# Designing a minibinder for a SUKH-3 domain protein

Our target is a SUKH-3 domain containing protein from Actinomycetes.

Target sequence: MASGQPTQEVLGWLTERGWFPGRDIGEQAEELVRVRLQDSERQGVPLTPVSAAVRFIHTYGMLRLDHPKASGCAWVMKPTIGYDGDAGNIKELGAGLGVELFPVGYEASEFGILLVDGRGRLFHLHHTGGYYLGADAFDAFSRFVEGLPDLDAEDFYVQ

Starting minibinder: MKRLIKIVDDDGNEADHIVELPDSVILSGNDPDPKVMYDIMKYYFVQFKEKHPGKKIRQKSRAL

Every structure and every effect on binding here is a computed prediction, and none comes from an experiment.

## 1. Position 45

We begin in the binder's helix with F to I at position 45, which is predicted to weaken binding. The original ring rests against the target's H127 and T128. The variant cannot be placed reliably, so we can only infer that a branched side chain covers this loop less well than a flat ring. The starting sequence remains our working design.

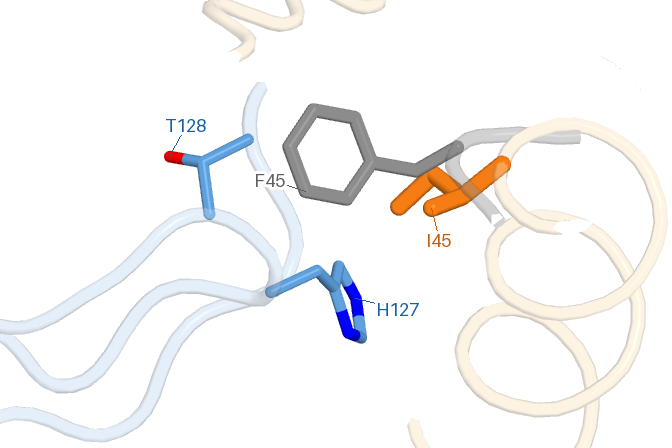
F to I at position 45, with the old side chain in gray, the new one in orange, and target residues H127 and T128 in blue. Here and below, any dashes link polar atoms that lie close in one sampled model; some don't hold up in repeat predictions, and the text doesn't count them.

## 2. Positions 35 and 62

Now take K to H at position 35 with R to V at position 62. The modelled interaction gets weaker. Beforehand, K35 in the helix lies against the target's Y83 and D84, while R62 in the third strand touches target F144 and forms a salt bridge with D150. The new pose is uncertain. Removing positive charge near acidic residues may be the cost, but we cannot separate the replacements, and neither stays.

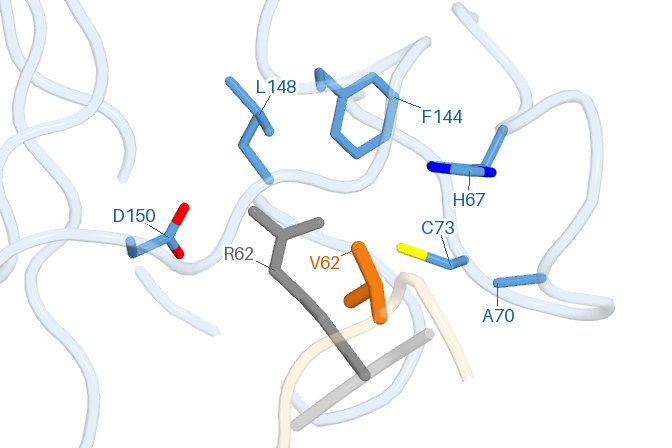
R to V at position 62, with target residues including F144 and D150.

## 3. Positions 14 and 45

This variant combines E to T at position 14 with F to Y at position 45, and by the model it is more likely to bind. Position 14, in the second strand, has no lasting target contact either way. Y45 keeps a ring against the target's H127 and T128.

The binder also shifts. Its R3, P34 and K42 gain contacts with target F111, Y106 and H127, respectively, while its I5 leaves target E110 and its H17 and M41 leave target H127. Tyrosine is the tempting explanation, but the credit belongs to the pair. Both enter the working design.

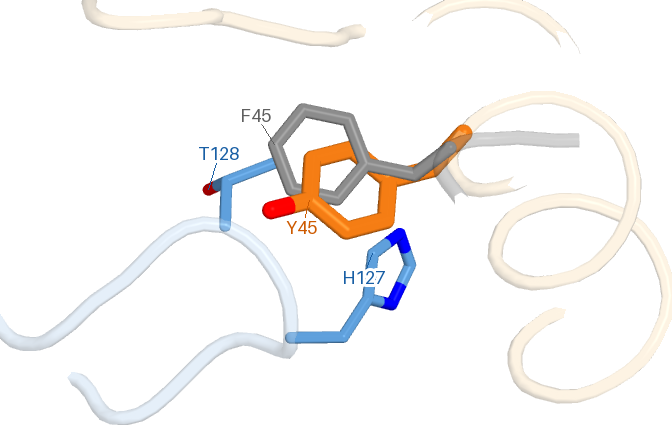
F to Y at position 45, beside the target's H127 and T128.

## 4. Positions 38 and 41

With Y to R at position 38 and M to L at position 41, the modelled interaction gets much weaker. In the working design's helix, Y38 touches the target's Y83 and H127, and M41 touches its E110. No dependable pose emerges for the variant. A charge in place of a ring could suit this aromatic surface poorly, as could leucine's branching. We keep neither.

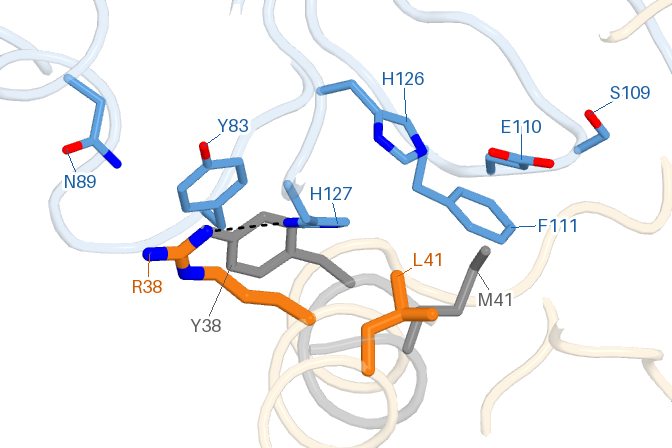
Y to R at position 38 and M to L at position 41, near target Y83, E110, F111 and H127.

## 5. Position 3

In the first strand, R to D at position 3 is predicted to weaken binding greatly. The arginine lies against the target's F111, and we have no trustworthy placement for the aspartate. Plausibly, a short acidic side chain cannot match arginine's reach or its attraction to an aromatic ring. R3 stays.

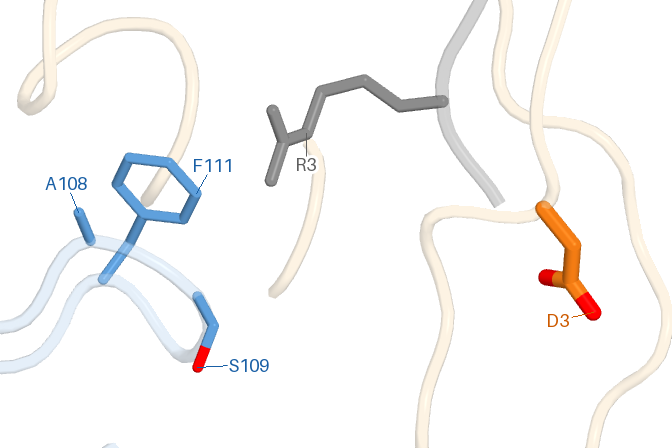
R to D at position 3, with the variant laid onto the earlier pose, near target A108, S109 and F111.

## 6. Position 38

Consider Y to F at position 38, alone. The modelled interaction gets stronger. The tyrosine sits against target Y83 and H127; without its hydroxyl, the ring settles among the target's G82, Y83, F111, G112 and I113. That suggests a largely nonpolar pocket where a hydroxyl is awkward to bury.

Elsewhere, binder M41 reaches target F111 and binder I57 reaches target T128. The binder's R3 and P32 leave F111, and its K35 loses a salt bridge to target D84. We carry F38 forward.

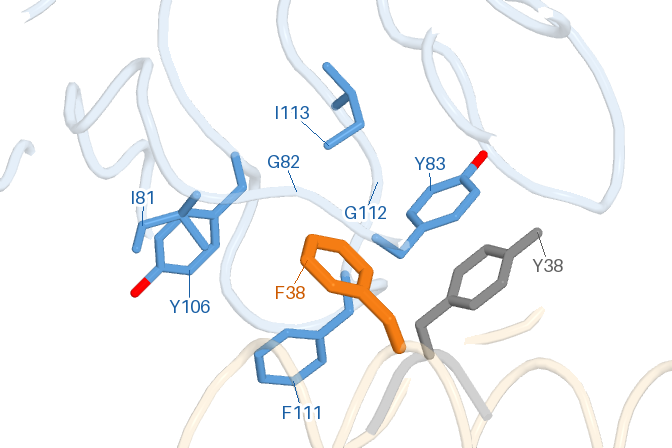
Y to F at position 38, among target G82, Y83, F111, G112 and I113.

## 7. Positions 31 and 35

Here we pair D to R at position 31 with K to V at position 35, and the model finds binding far less likely. D31, in a binder loop, forms a salt bridge with the target's R64. Arginine still touches R64, but sets positive charge against positive charge. Position 35 only grazes target G82 before and after. Repulsion is a natural suspect, although valine, which suits helices poorly, may contribute. Both are dropped.

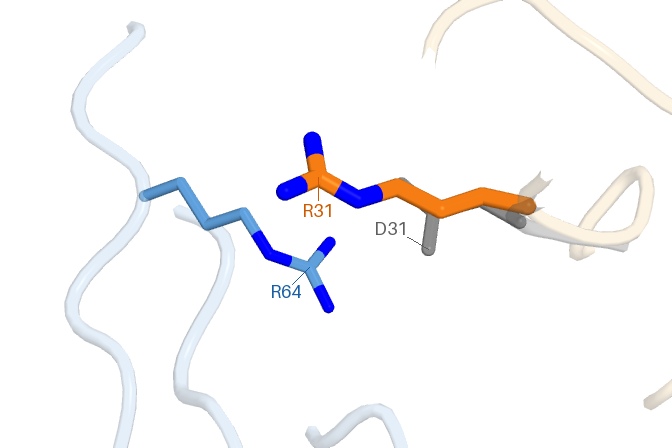
D to R at position 31, beside the target's R64.

## 8. Position 41

Back in the helix, M to Q at position 41 is predicted to weaken binding sharply. Methionine lies along the target's E110 and F111. Glutamine instead makes hydrogen bonds to the target's E110 backbone and H126, with a backbone hydrogen bond to H127. Binder P32 regains target F111, while binder I57 loses target T128.

Notice that new hydrogen bonds need not pay off. They probably fail to cover the cost of losing nonpolar contact and stripping water from an amide. We keep M41.

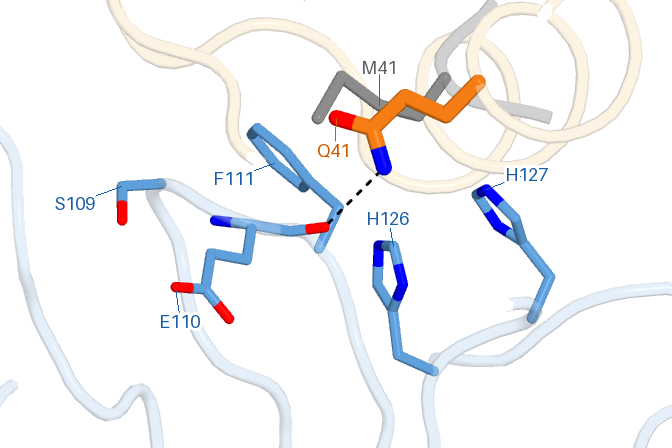
M to Q at position 41, with target E110, F111, H126 and H127.

## 9. Positions 31 and 38

When D to R at position 31 comes with F to Y at position 38, the modelled interaction gets weaker. The salt bridge to target R64 again becomes a meeting of like charges. The ring at 38 withdraws from its pocket to target Y83 and H127, and binder I57 loses target T128. This fits the preference for phenylalanine in variant 6, though we cannot assign each replacement its share. The working design stands.

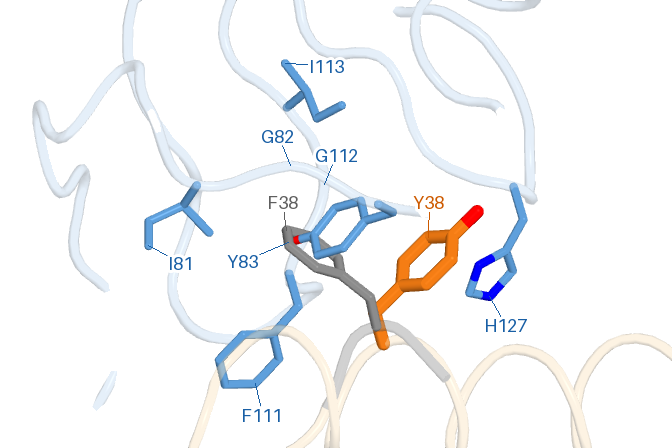
F to Y at position 38, with target residues including Y83, F111, I113 and H127.

## 10. Position 42

Next is K to Y at position 42, which is predicted to strengthen binding. Both side chains extend from the helix to rest on the target's H127, so the contacts alone do not explain the gain. One reading is that a rigid ring offers the histidine a broader face than flexible lysine does. Y42 joins the working design.

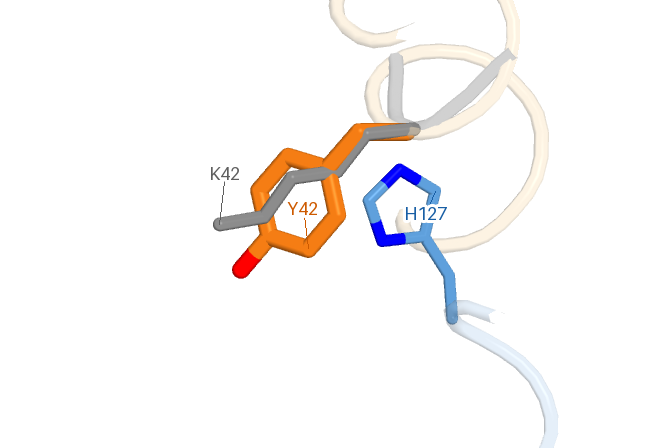
K to Y at position 42, beside the target's H127.

## 11. Position 32

In the loop before the helix, P to V at position 32 makes binding less likely, by the model. Proline only brushes the target's F111, and valine holds no persistent contact. Farther away, binder R58 loses its hydrogen bond to target Y131. With so little direct contact at stake, proline may matter mainly for shaping the loop. It stays.

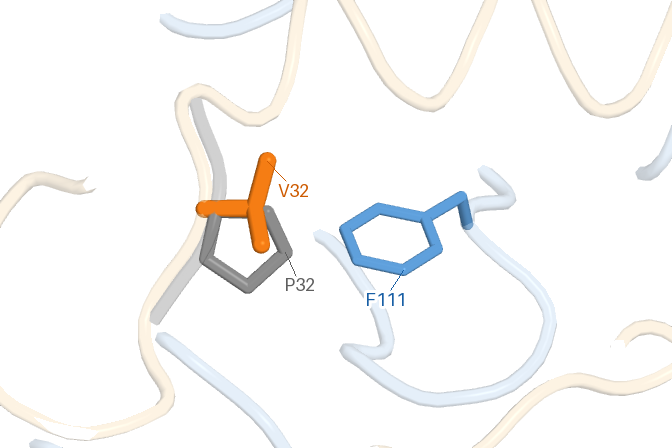
P to V at position 32, near the target's F111.

## 12. Position 37

With M to I at position 37, the modelled interaction gets far weaker. Methionine reaches from the helix to the target's F111, whereas isoleucine meets its E110. Binder Q59 gains a hydrogen bond to target H127, but binder F38 loses target G82, G112 and I113. Branching close to the backbone seems to disturb how the neighboring ring sits, and we retain M37.

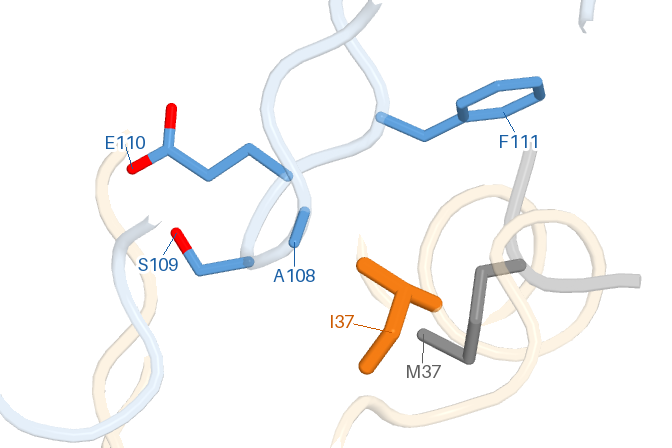
M to I at position 37, with target A108, S109, E110 and F111.

## 13. Positions 38 and 59

This variant makes F to W at position 38 and Q to Y at position 59, together predicted to weaken binding. Tryptophan keeps target Y83, F111 and a backbone hydrogen bond to H127, but trades G82, G112 and I113 for contact with H126 and H127. In the third strand, Y59 adds target E110, H127 and T128 to glutamine's contact with H126.

Binder K35 gains target Y83, but binder M41 loses target E110 and F111, and binder Y45 loses its hydrogen bond to the target's H127 backbone. The extra bulk at either site may displace the helix. Neither replacement is kept.

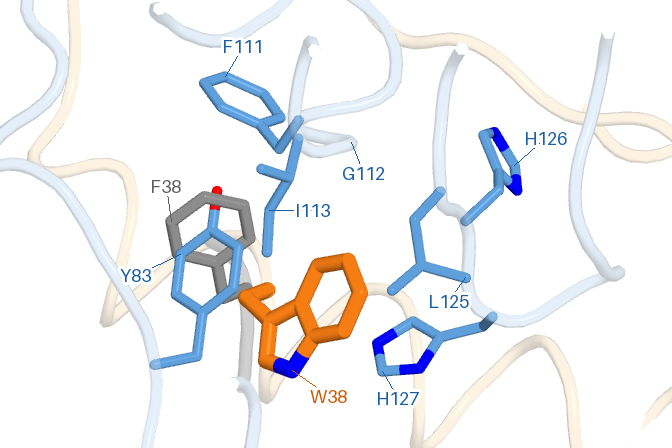
F to W at position 38, with target residues including Y83, F111, H126 and H127.

## 14. Position 42

Now try Y to N at position 42. By the model, this variant is much less likely to bind. Asparagine touches the target's H127 just as tyrosine does, so the partner's identity tells us little. Since tyrosine outperforms both lysine and asparagine, we can infer that a broad aromatic surface is useful here. Y42 remains.

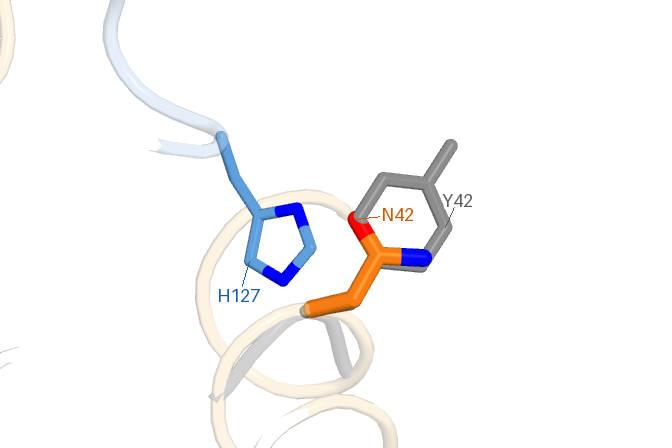
Y to N at position 42, beside the target's H127.

## 15. Position 61

In the third strand, S to D at position 61 makes the modelled interaction much weaker. Serine pairs backbone to backbone with the target's S109, and its side chain hydrogen bonds to that backbone too. Aspartate keeps no stable contact, and the binder shifts. Its Y45 gains target H126 but loses the hydrogen bond to H127, its R58 loses the hydrogen bond to target Y131, and its Q59 leaves H126. Such a close approach probably needs a small, uncharged residue, and we keep serine.

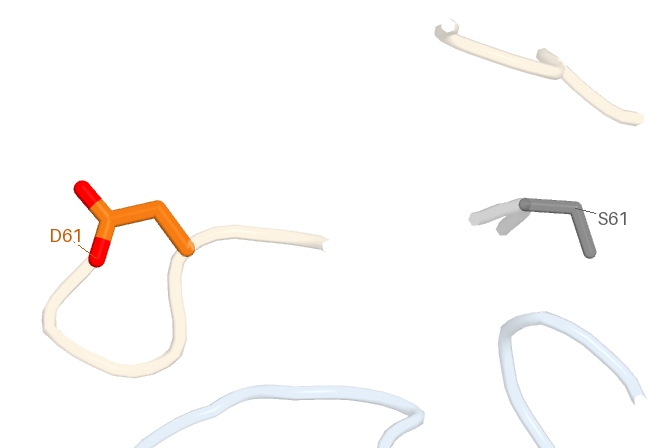
S to D at position 61, with the old binder laid onto the new pose and no target residue near enough to draw.

## 16. Positions 58 and 61

Along the same strand, R to K at position 58 with S to K at position 61 is predicted to weaken binding greatly. K58 exchanges arginine's contact and hydrogen bond with target Y131 for a salt bridge to D152. K61 gives up target S109 to lie against Y131, P149 and D150, forming a salt bridge with that aspartate.

As the pose moves, binder R3, I5 and F38 pick up target S109, E110 and I81, respectively. However, binder D31 loses target R64, and binder F38 and Y45 lose their hydrogen bonds to target H127. The new salt bridges apparently cannot make up for the old arrangement. Both replacements are set aside.

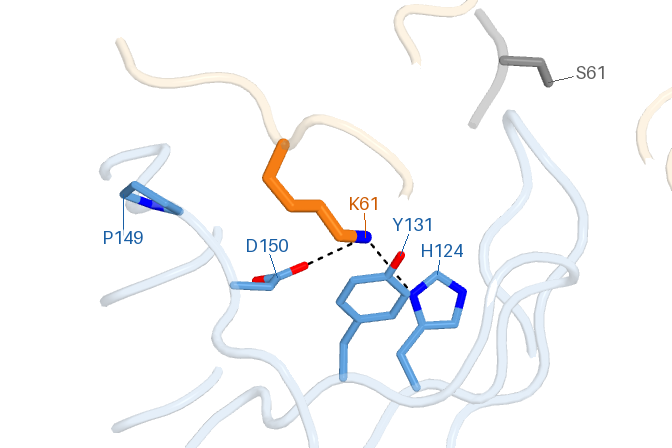
S to K at position 61, with the old binder laid onto the new pose, near target Y131, P149 and D150.

## 17. Position 57

With I to L at position 57, predicted binding is essentially unchanged. Either side chain reaches from the third strand to the target's T128, suggesting that this contact tolerates a different shape of nonpolar residue. The working design keeps I57.

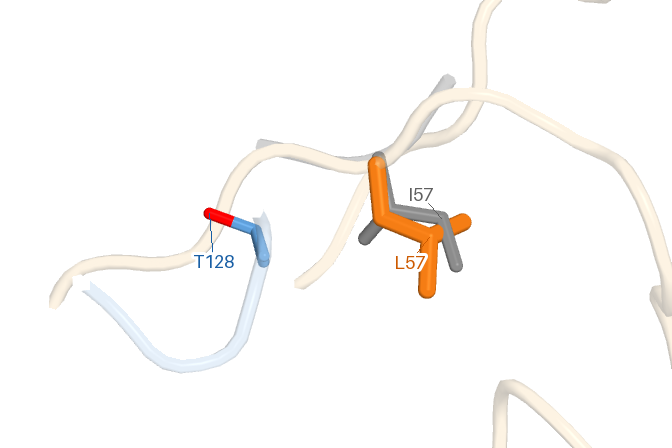
I to L at position 57, beside the target's T128.

## 18. Position 45

Returning to the helix, Y to Q at position 45 leaves the modelled interaction far weaker. Glutamine still touches the target's H127 and T128, but tyrosine's hydrogen bond to the H127 backbone disappears. Together with the isoleucine variant, this suggests that the ring matters, with the hydroxyl perhaps adding an anchor. Y45 stays.

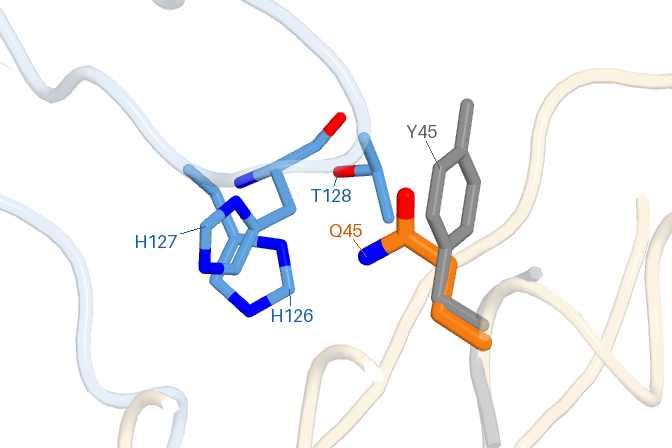
Y to Q at position 45, with target H126, H127 and T128.

## What this target wants from a binder

The best design overall is variant 10, carrying E to T at position 14, Y to F at position 38, K to Y at position 42 and F to Y at position 45. By the model, it is far more likely to bind than the starting design, and its interface is predicted with confidence.

Final sequence: MKRLIKIVDDDGNTADHIVELPDSVILSGNDPDPKVMFDIMYYYYVQFKEKHPGKKIRQKSRAL

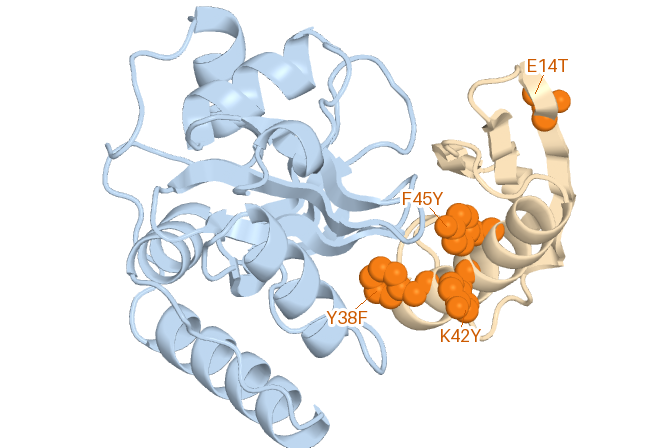
The whole final complex, with the target in pale blue, the binder in pale orange, and side chains that differ from the start as orange spheres.

The predictions favor a helix with a nonpolar face toward the target's F111. That means P34, flexible methionines at 37 and 41, and phenylalanine at 38, seated between target Y83 and the stretch from F111 to I113. Farther along, they favor tyrosines at 42 and 45 against the target's H127 loop.

Around this core, the preferred binder keeps R3, proline at 32, and an acidic residue at 31 facing target R64. Serine at 61 holds the target's S109 backbone, and either isoleucine or leucine serves at 57. Binder K56, R58 and Q59 meet target D152, Y131 and H126, respectively, although none is tested alone.

The predictions argue against a hydroxyl at 38, isoleucine at 37, polar amides at 41, 42 or 45, and acidic residues at 3 or 61. Less certainly, because those replacements come in pairs, they disfavor extra bulk at 38 and positive charge at 31, 38 or 61. In these models, a new hydrogen bond or salt bridge is a poor trade when it displaces contacts that already fit.